The target is Immunity protein 53 from Micrococcales, and the sequence used here may be a single domain of it.

Target sequence: MISADIAAEEGWDWPLSVDSVTYMCGEGNAIIVKADGELYALNGLAKGQGYADLDPIWLDDPEVDGLKVDAGSLTDYVLEQCGY

Starting nanobody sequence: QVQLVESGGGSVQAGGSLRLSCVASGDTPLIDAVGWFRQAPGKEREGVAALIPYNGATYYADSVKGRFTVSLDNAKNTVYLQMNSLKPEDTALYYCAALYSLSTGLLFERYYRYWGQGTQVTVSA

Co-folded model of the target and the binder:
């Protein structure tokens, strides 16, 4: 379980519209997050394996229309948790 | 962690061509996007082209569409930027950059975590 509270403790912006997700460590360094019964790709490797686009739970950038909040810190956290 | 090294810069006359290379080493399977950026003296660094390795998708700034082509050689862990029909306004220090995460701003430098040191391109009239 990863949450916005962990992001705050670690000092990075939480990029998702849900308060928490369960992460999954996929084959080939793929990383996935589960929210509300759906499995979303958190990196391109997971997208290549057919996991869902993150867009439905990925926050819009407050400054630039069409962009999303940087998911890089969440990605780095999950990669570390998976030992990738 | 990934290390990026650019090469292939140089001087050419307007209308000429150059091919830049970006060789990646380290955690290269984790790369989700590679971008080319450039910075002319006194200007902000700007995105030029980007490529997504897992599906081969490419993106270009309007100022270079039809003239520049980004491509990938997976076997060599190398991304190329083929620059044709060069103009004096293309003169800049060109950087290769990479990120591990999904991004919707592939030509926005703020999403890129890993950067090369740059290679100079000079286009004379």
């Amino acid at each position: 379980m990863i949450s916005a509270d962990i992001a705050a403790e670690e000092g990075w912006d939480w990029p998702l519209s849900v308060d928490s997700v369960t992460y999954m460590c996929g084959e080939g360094n793929a990383i996935i997050v589960k929210a509300d019964g759906e499995l979303y790709a958190l990196n391109g490797l997971a997208k290549g394996q057919g996991y869902a686009d993150l867009d439905p739970i990925w926050l819009d950038d407050p400054e630039v229309d069409g962009l999303k909040v940087d998911a890089g810190s969440l990605t780095d956290y999950v990669l570390e948790q998976c030992g990738y | 962690q990934v290390q990026l090294v650019e090469s292939g810069g140089g001087s050419v006359q307007a209308g000429g061509s150059l091919r830049l290379s970006c060789v990646a080493s380290g955690d290269t399977p984790l790369i989700d996007a590679v971008g080319w950026f450039r910075q002319a003296p006194g200007k902000e660094r700007e995105g030029v082209a980007a490529l997504i390795p897992y599906n081969g998708a490419t993106y270009y700034a309007d100022s270079v569409k039809g003239r520049f082509t980004v491509s990938l050689d997976n076997a060599k862990n190398t991304v190329y930027l083929q620059m044709n029909s060069l103009k004096p306004e293309d003169t800049a220090l060109y950087y290769c950059a990479a990120l591990y995460s999904l991004s919707t701003g592939l030509l926005f430098e703020r999403y890129y975590r890993y950067w090369g040191q740059g290679t100079q391109v000079t286009v004379s009239a």

The site spans helices and the loops beside them. The target offers a hydrophobic patch around Leu42, Leu54 and Trp58, next to a helix face left open by Gly44 and Gly48. A nearby loop carries Leu67 and Lys68 between the acidic Asp61 and Asp70, then leads into a helix bearing Gly72, Thr75 and Leu79.

All structures and binding outcomes described here are computational predictions, and none has been measured in an experiment. Each trial mutates the running best, which is initially the starting nanobody. Residues are numbered sequentially along each chain, not by an antibody scheme.

## Trial 1: L102K

The L102K mutation is predicted to impair binding and is dropped. In the starting binder, Leu102 of CDR3 rests against the target's Leu42, Asn43, Lys47, Leu54 and Trp58. With lysine there, the nanobody cannot be placed reliably on the target. A likely reason is the cost of burying a charge in largely hydrophobic surroundings, close to the target's own positive Lys47.

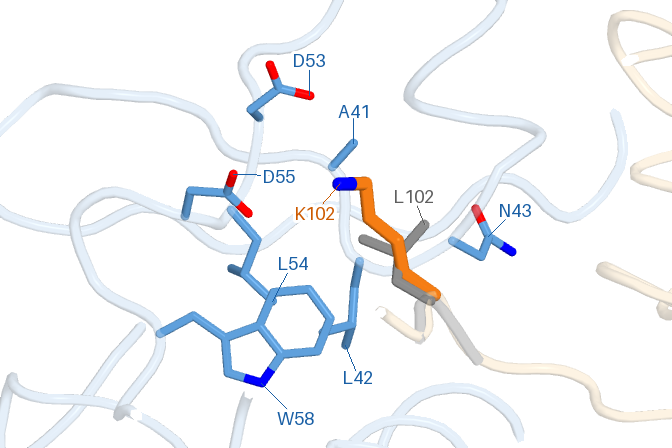
L102K is shown with the old side chain in gray, the new one in orange, and target residues including Leu42, Leu54 and Trp58 in blue. Dashes in these pictures mark polar contacts in a single prediction; the discussion ignores those that don't recur across predictions.

## Trial 2: Y100K and S101N

Together, Y100K and S101N make a better predicted binder, which becomes the running best. In CDR3, Tyr100 lies against the target's Leu79, whereas Lys100 only grazes its Asn43 and Thr75. Binder Asn101 keeps the serine's contact with target Thr75 and extends to Ala71 and Gly72. Elsewhere, binder Tyr111 gains a hydrogen bond to target Asp61. The longer asparagine may fit the start of the helix more closely, but the two mutations cannot be credited separately.

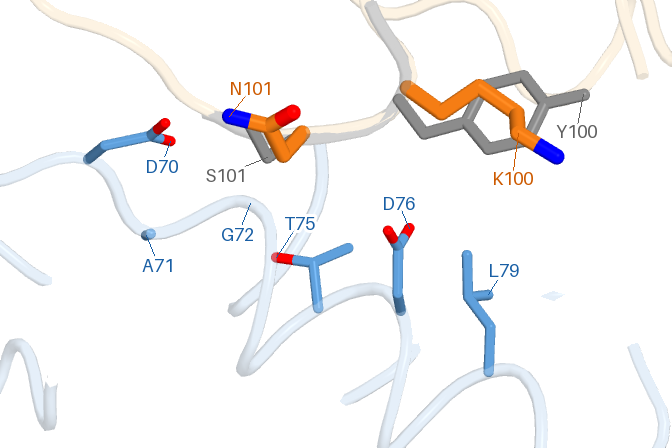
Y100K and S101N are shown with target Ala71, Gly72, Thr75 and Leu79.

## Trial 3: L102K and G105S

Predicted affinity is far lower with L102K and G105S, and neither is kept. The binder gives up Leu102 at the hydrophobic patch and Gly105, a CDR3 residue that brushes target Leu67, and no dependable binding arrangement emerges. Burying the lysine is probably costly again, although this trial cannot show how much the serine contributes.

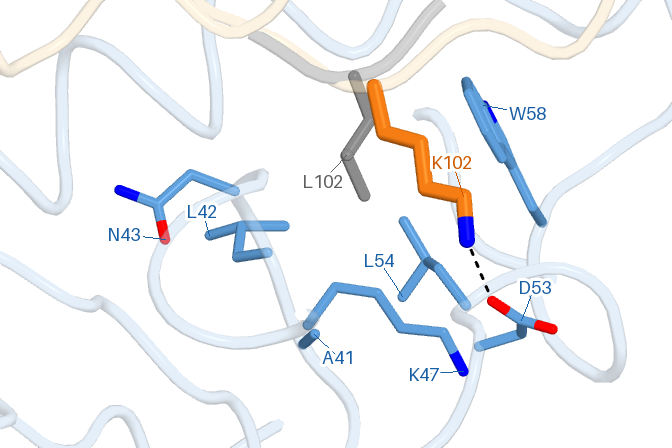
L102K is drawn among target Leu42, Lys47, Leu54 and Trp58.

## Trial 4: I31L

I31L leaves predicted affinity essentially unchanged, so the running best retains isoleucine. Neither side chain at this CDR1 position makes lasting contact with the target, which fits a neutral exchange between similar hydrophobic residues. Binder Lys100 picks up a contact with target Leu79, to no evident benefit.

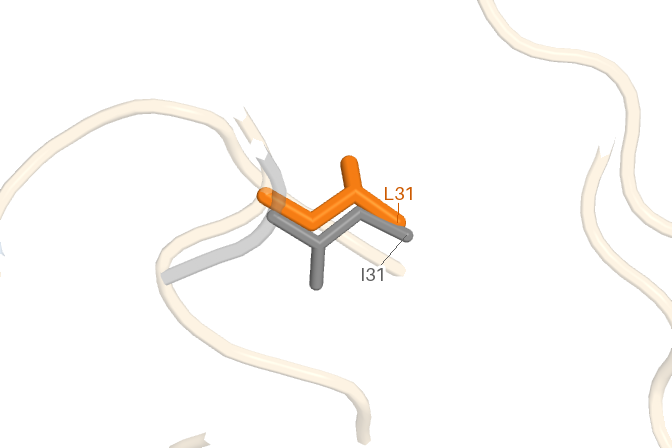
I31L is shown with no target residue near enough to be drawn.

## Trial 5: Y54F and L102I

The variant carrying Y54F and L102I is predicted to bind more weakly and is set aside. In CDR2, Phe54 covers target Gly44, Lys47 and Gly48 just as tyrosine does, and binder Ile102 meets the same target residues as leucine. The contacts therefore do not explain the loss. The missing hydroxyl, the different branching of isoleucine or both could be responsible.

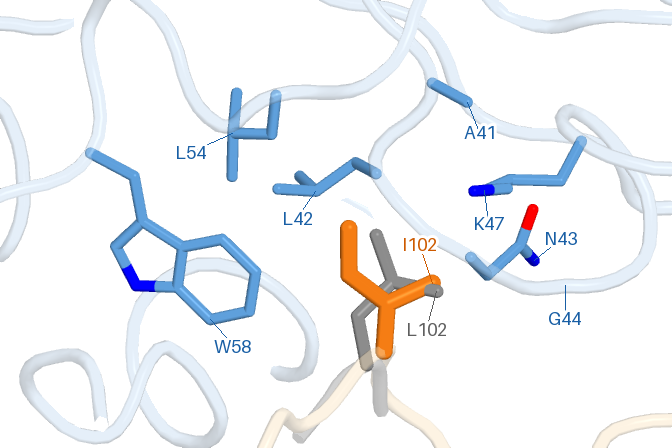
L102I appears with target Leu42, Asn43, Lys47, Leu54 and Trp58.

## Trial 6: L102W

L102W is predicted to diminish binding sharply, and leucine stays. Where binder Leu102 fits against target Leu42, Leu54 and Trp58, tryptophan leaves the complex without a well-defined geometry. Hydrophobic character alone seems insufficient here, since the large, rigid indole probably exceeds the available space.

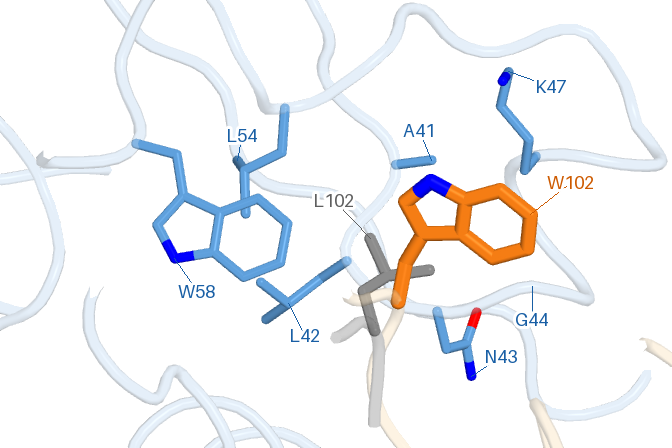
L102W is shown beside target Leu42, Leu54 and Trp58.

## Trial 7: G105S

On its own, G105S gives a much poorer predicted binder and is rejected. The glycine's light contact with target Leu67 disappears, and the effects spread. Binder Tyr54 loses target Lys47, binder Asn101 loses target Ala71, and binder Tyr111 loses its hydrogen bond to target Asp61. New contacts from binder Leu30 to target Tyr84 and from binder Lys100 to target Leu79 do not compensate. Glycine may permit a backbone turn or close approach that CDR3 needs to seat the rest of the interface.

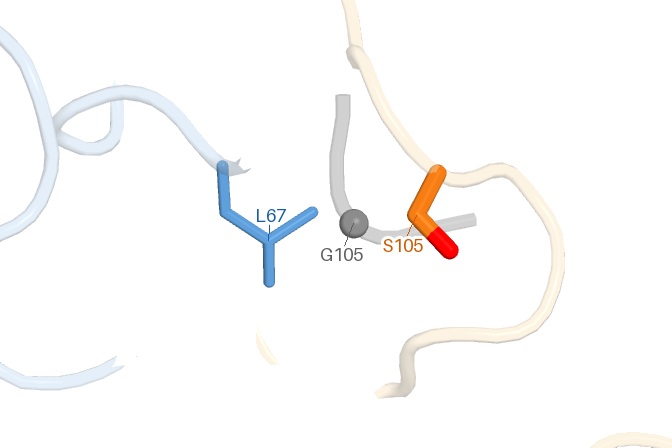
G105S is drawn with target Leu67.

## Trial 8: L30Y and N101Y

Combining L30Y with N101Y is predicted to impair binding severely, so the running best stands. Beforehand, Leu30 of CDR1 touches target Asn29, and binder Asn101 lies against target Ala71, Gly72 and Thr75. With both tyrosines, the nanobody's position becomes uncertain. An aromatic ring may be too bulky so near the helix, but either mutation could cause the loss.

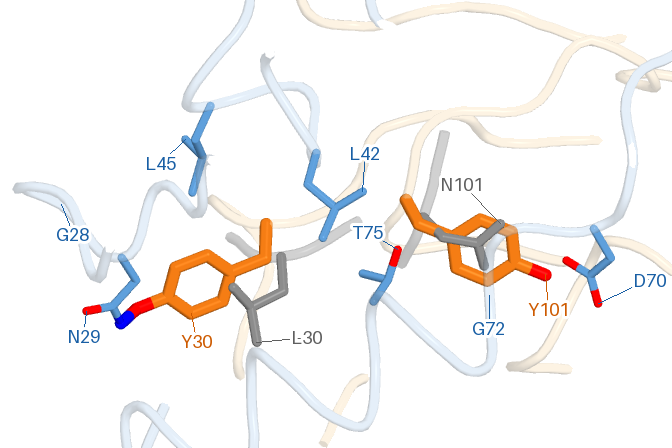
L30Y and N101Y appear with target Asn29, Leu45, Gly72 and Thr75.

## Trial 9: Y54D

With Y54D, predicted affinity is lower, and the mutation is discarded. Binder Tyr54 lies across target Gly44, Lys47 and Gly48, whereas aspartate only skims the glycines. Glycines expose a flat stretch of helix backbone that a ring can cover, and a short, strongly hydrated carboxylate is probably ill suited to it. No salt bridge to target Lys47 appears in return.

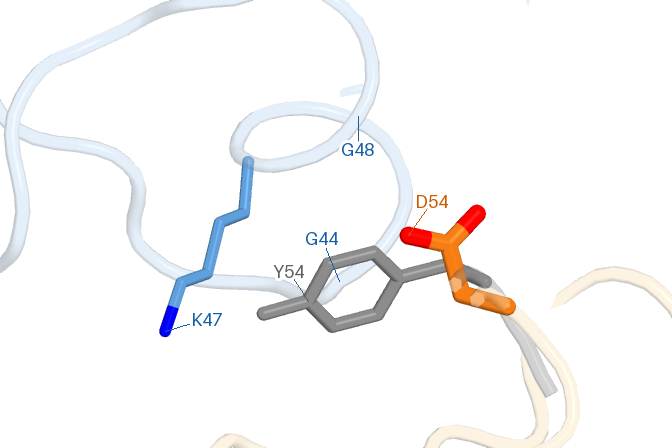
Y54D is shown with target Gly44, Lys47 and Gly48.

## Trial 10: D32T and L102R

A nanobody with D32T and L102R is predicted to bind far more weakly and is not carried forward. In the running best, Asp32 of CDR1 contacts target Asn43 and hydrogen bonds to the backbone of target Gly44, while binder Leu102 occupies the hydrophobic patch. The variant has no trustworthy placement. By analogy with L102K, the charged arginine is a plausible cause, though D32T may contribute.

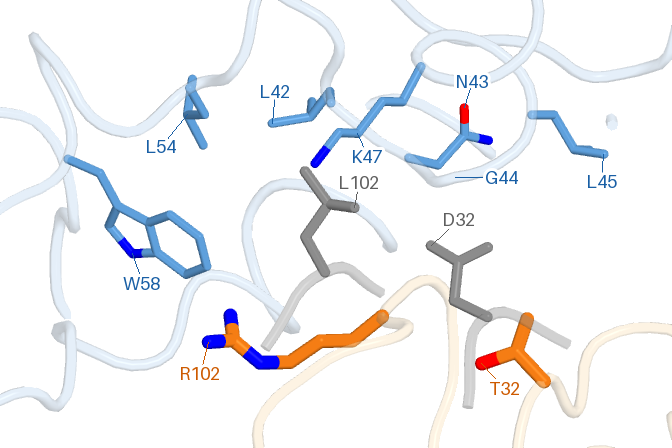
D32T and L102R are drawn with target Asn43, Gly44, Leu54 and Trp58.

## Trial 11: Y54S

Y54S yields a poorer predicted binder, and tyrosine is retained. Serine makes no stable contact with the target, so the ring's packing against target Gly44, Lys47 and Gly48 is lost, while binder Lys100 gains target Leu79. Taken with Y54D, this suggests that the position needs a side chain with enough reach and surface to cover the helix.

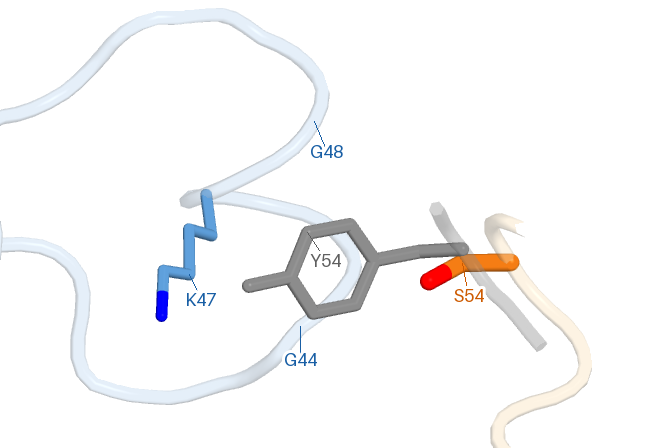
Y54S appears alongside target Gly44, Lys47 and Gly48.

## Trial 12: T104F

Predicted affinity falls steeply with T104F, which is dropped. Thr104 of CDR3 nestles against target Trp58, Leu67 and Lys68 and hydrogen bonds to the backbone of that lysine. With phenylalanine, the prediction no longer settles on a credible complex. The ring probably crowds a space suited to a small residue, and it has no hydroxyl to offer the target's backbone.

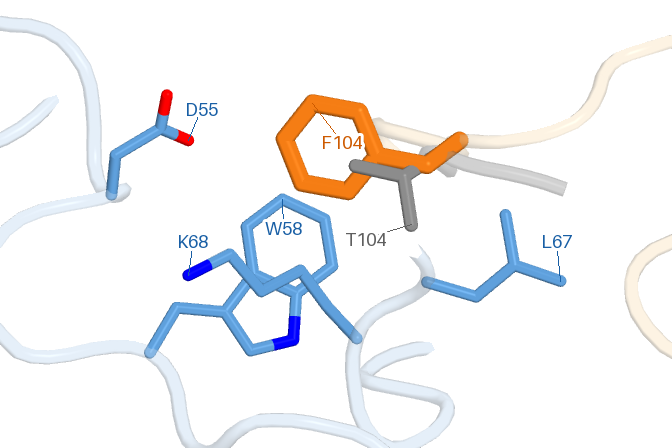
T104F is shown among target Asp55, Trp58, Leu67 and Lys68.

## Trial 13: L30S and R113H

L30S and R113H together are predicted to diminish binding greatly, and both are rejected. In the running best, binder Leu30 contacts target Asn29, while Arg113 of CDR3 forms a salt bridge with target Asp70 and rests on target Gly72. How the variant would dock is unresolved. Serine offers less packing surface, and histidine is shorter than arginine and mostly uncharged, so either change could matter.

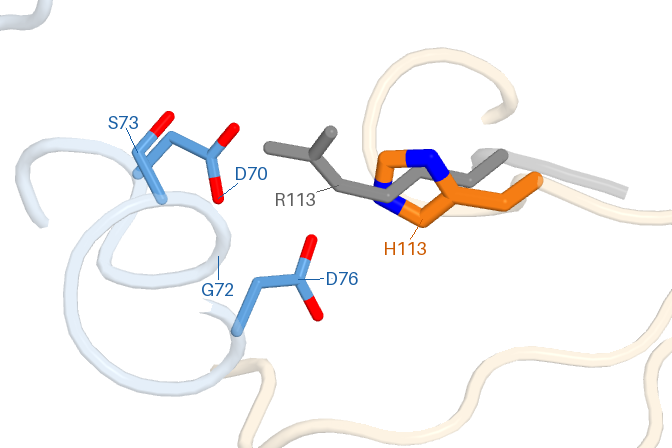
R113H is drawn with target Asp70, Gly72, Ser73 and Asp76.

## Trial 14: D32Y

D32Y is predicted to improve binding and joins the running best. Binder Asp32 touches target Asn43 and hydrogen bonds to the backbone of target Gly44. Tyrosine gives up both interactions and lies against that glycine instead. A hydrogen bond may not repay the cost of stripping water from a carboxylate, and this open helix face appears to suit an aromatic ring, as it does at binder position 54.

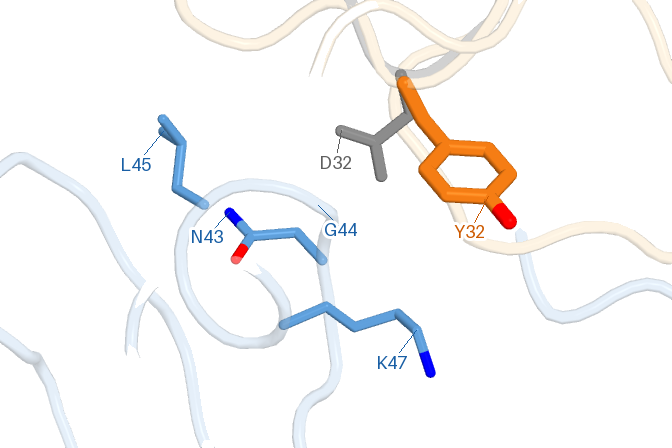
D32Y is shown with target Asn43, Gly44, Leu45 and Lys47.

## Trial 15: Y111R

Predicted affinity is higher with Y111R, and the mutation is carried forward. Tyr111 of CDR3 hydrogen bonds to target Asp61, and arginine turns that link into a salt bridge. It preserves the hydrogen bond to the backbone of target Lys68 and the contact with target Asp70, while giving up target Leu67. A long, positive side chain near these acidic residues probably gains more than the ring's packing provides.

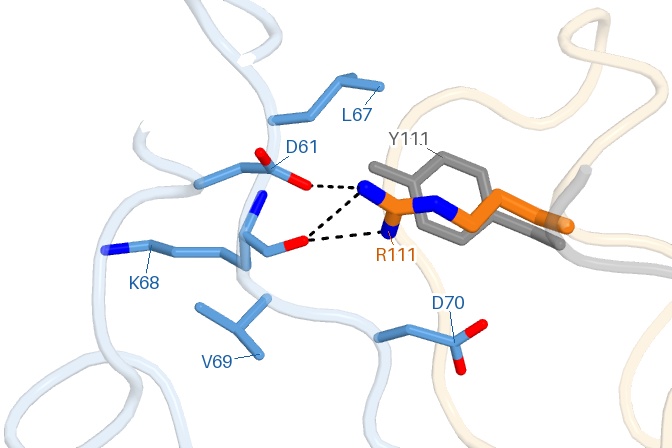
Y111R appears with target Asp61, Leu67, Lys68 and Asp70.

## Trial 16: T104G and R111Y

Pairing T104G with R111Y produces a far poorer predicted binder, so Thr104 and Arg111 remain. Binder Gly104 keeps only a faint contact with target Leu67, losing the threonine's packing against target Trp58 and Lys68 and its hydrogen bond to the target's backbone. Binder Tyr111 regains target Leu67 but trades the salt bridge with target Asp61 for a hydrogen bond, and binder Phe108 loses target Val64. Undoing Y111R presumably explains part of the decline, and its size suggests that removing the threonine also hurts.

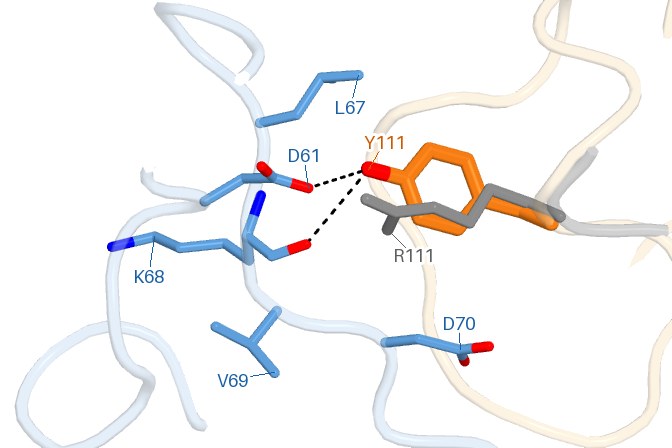
R111Y is drawn beside target Asp61, Leu67, Lys68 and Asp70.

## Trial 17: P29V and P53T

With P29V and P53T, the nanobody is predicted to bind more tightly and becomes the running best. In CDR1, Pro29 scarcely reaches target Leu45, whereas valine makes a firmer hydrophobic contact with it. Position 53 in CDR2 has no persistent target contact before or after, and binder Thr104 loses its contact with target Leu67. The valine's packing may help, and replacing either proline could let a loop adjust, but the trial does not separate these effects.

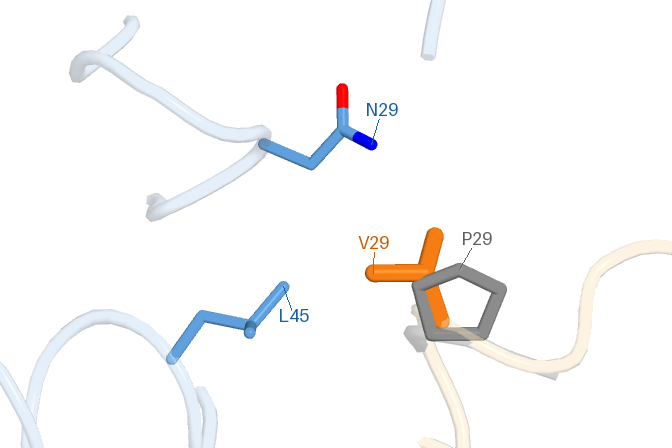
P29V is shown with target Asn29 and Leu45.

## The resulting design

The best design overall carries P29V, D32Y, P53T, Y100K, S101N and Y111R. It is a far better predicted binder than the starting nanobody, and its interface is modelled with confidence.

Final sequence: QVQLVESGGGSVQAGGSLRLSCVASGDTVLIYAVGWFRQAPGKEREGVAALITYNGATYYADSVKGRFTVSLDNAKNTVYLQMNSLKPEDTALYYCAALKNLSTGLLFERRYRYWGQGTQVTVSA

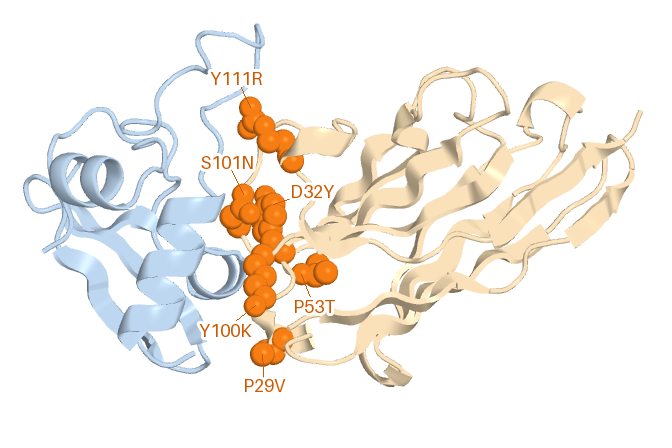
The whole final complex is shown with the target in pale blue, the binder in pale orange and the side chains that differ from the start as orange spheres.

## What this target wants from a binder

The predictions favor a closely fitted CDR3. Binder Leu102 suits the patch formed by target Leu42, Leu54 and Trp58, and the small, polar Thr104 of the binder hydrogen bonds to the backbone of target Lys68. Binder Arg111 supplies a positive charge for target Asp61, and glycine is preferred to serine at binder position 105 despite making little contact. Binder Asn101 lies against target Ala71, Gly72 and Thr75, though its benefit is seen only together with Y100K. Binder Phe108 covers target Val64 and Leu67, but no alternative is tested.

On the helix bearing target Gly44 and Gly48, the predictions favor aromatic surface, with tyrosine at binder positions 32 and 54. Binder Val29, introduced together with P53T, adds hydrophobic contact with target Leu45.

The predictions disfavor a positive charge or a bulky ring at binder position 102, phenylalanine at 104, and short polar side chains at 54. The pairs L30Y with N101Y, L30S with R113H, and even the conservative Y54F with L102I also lower predicted affinity, although the responsible mutation in each pair is unknown.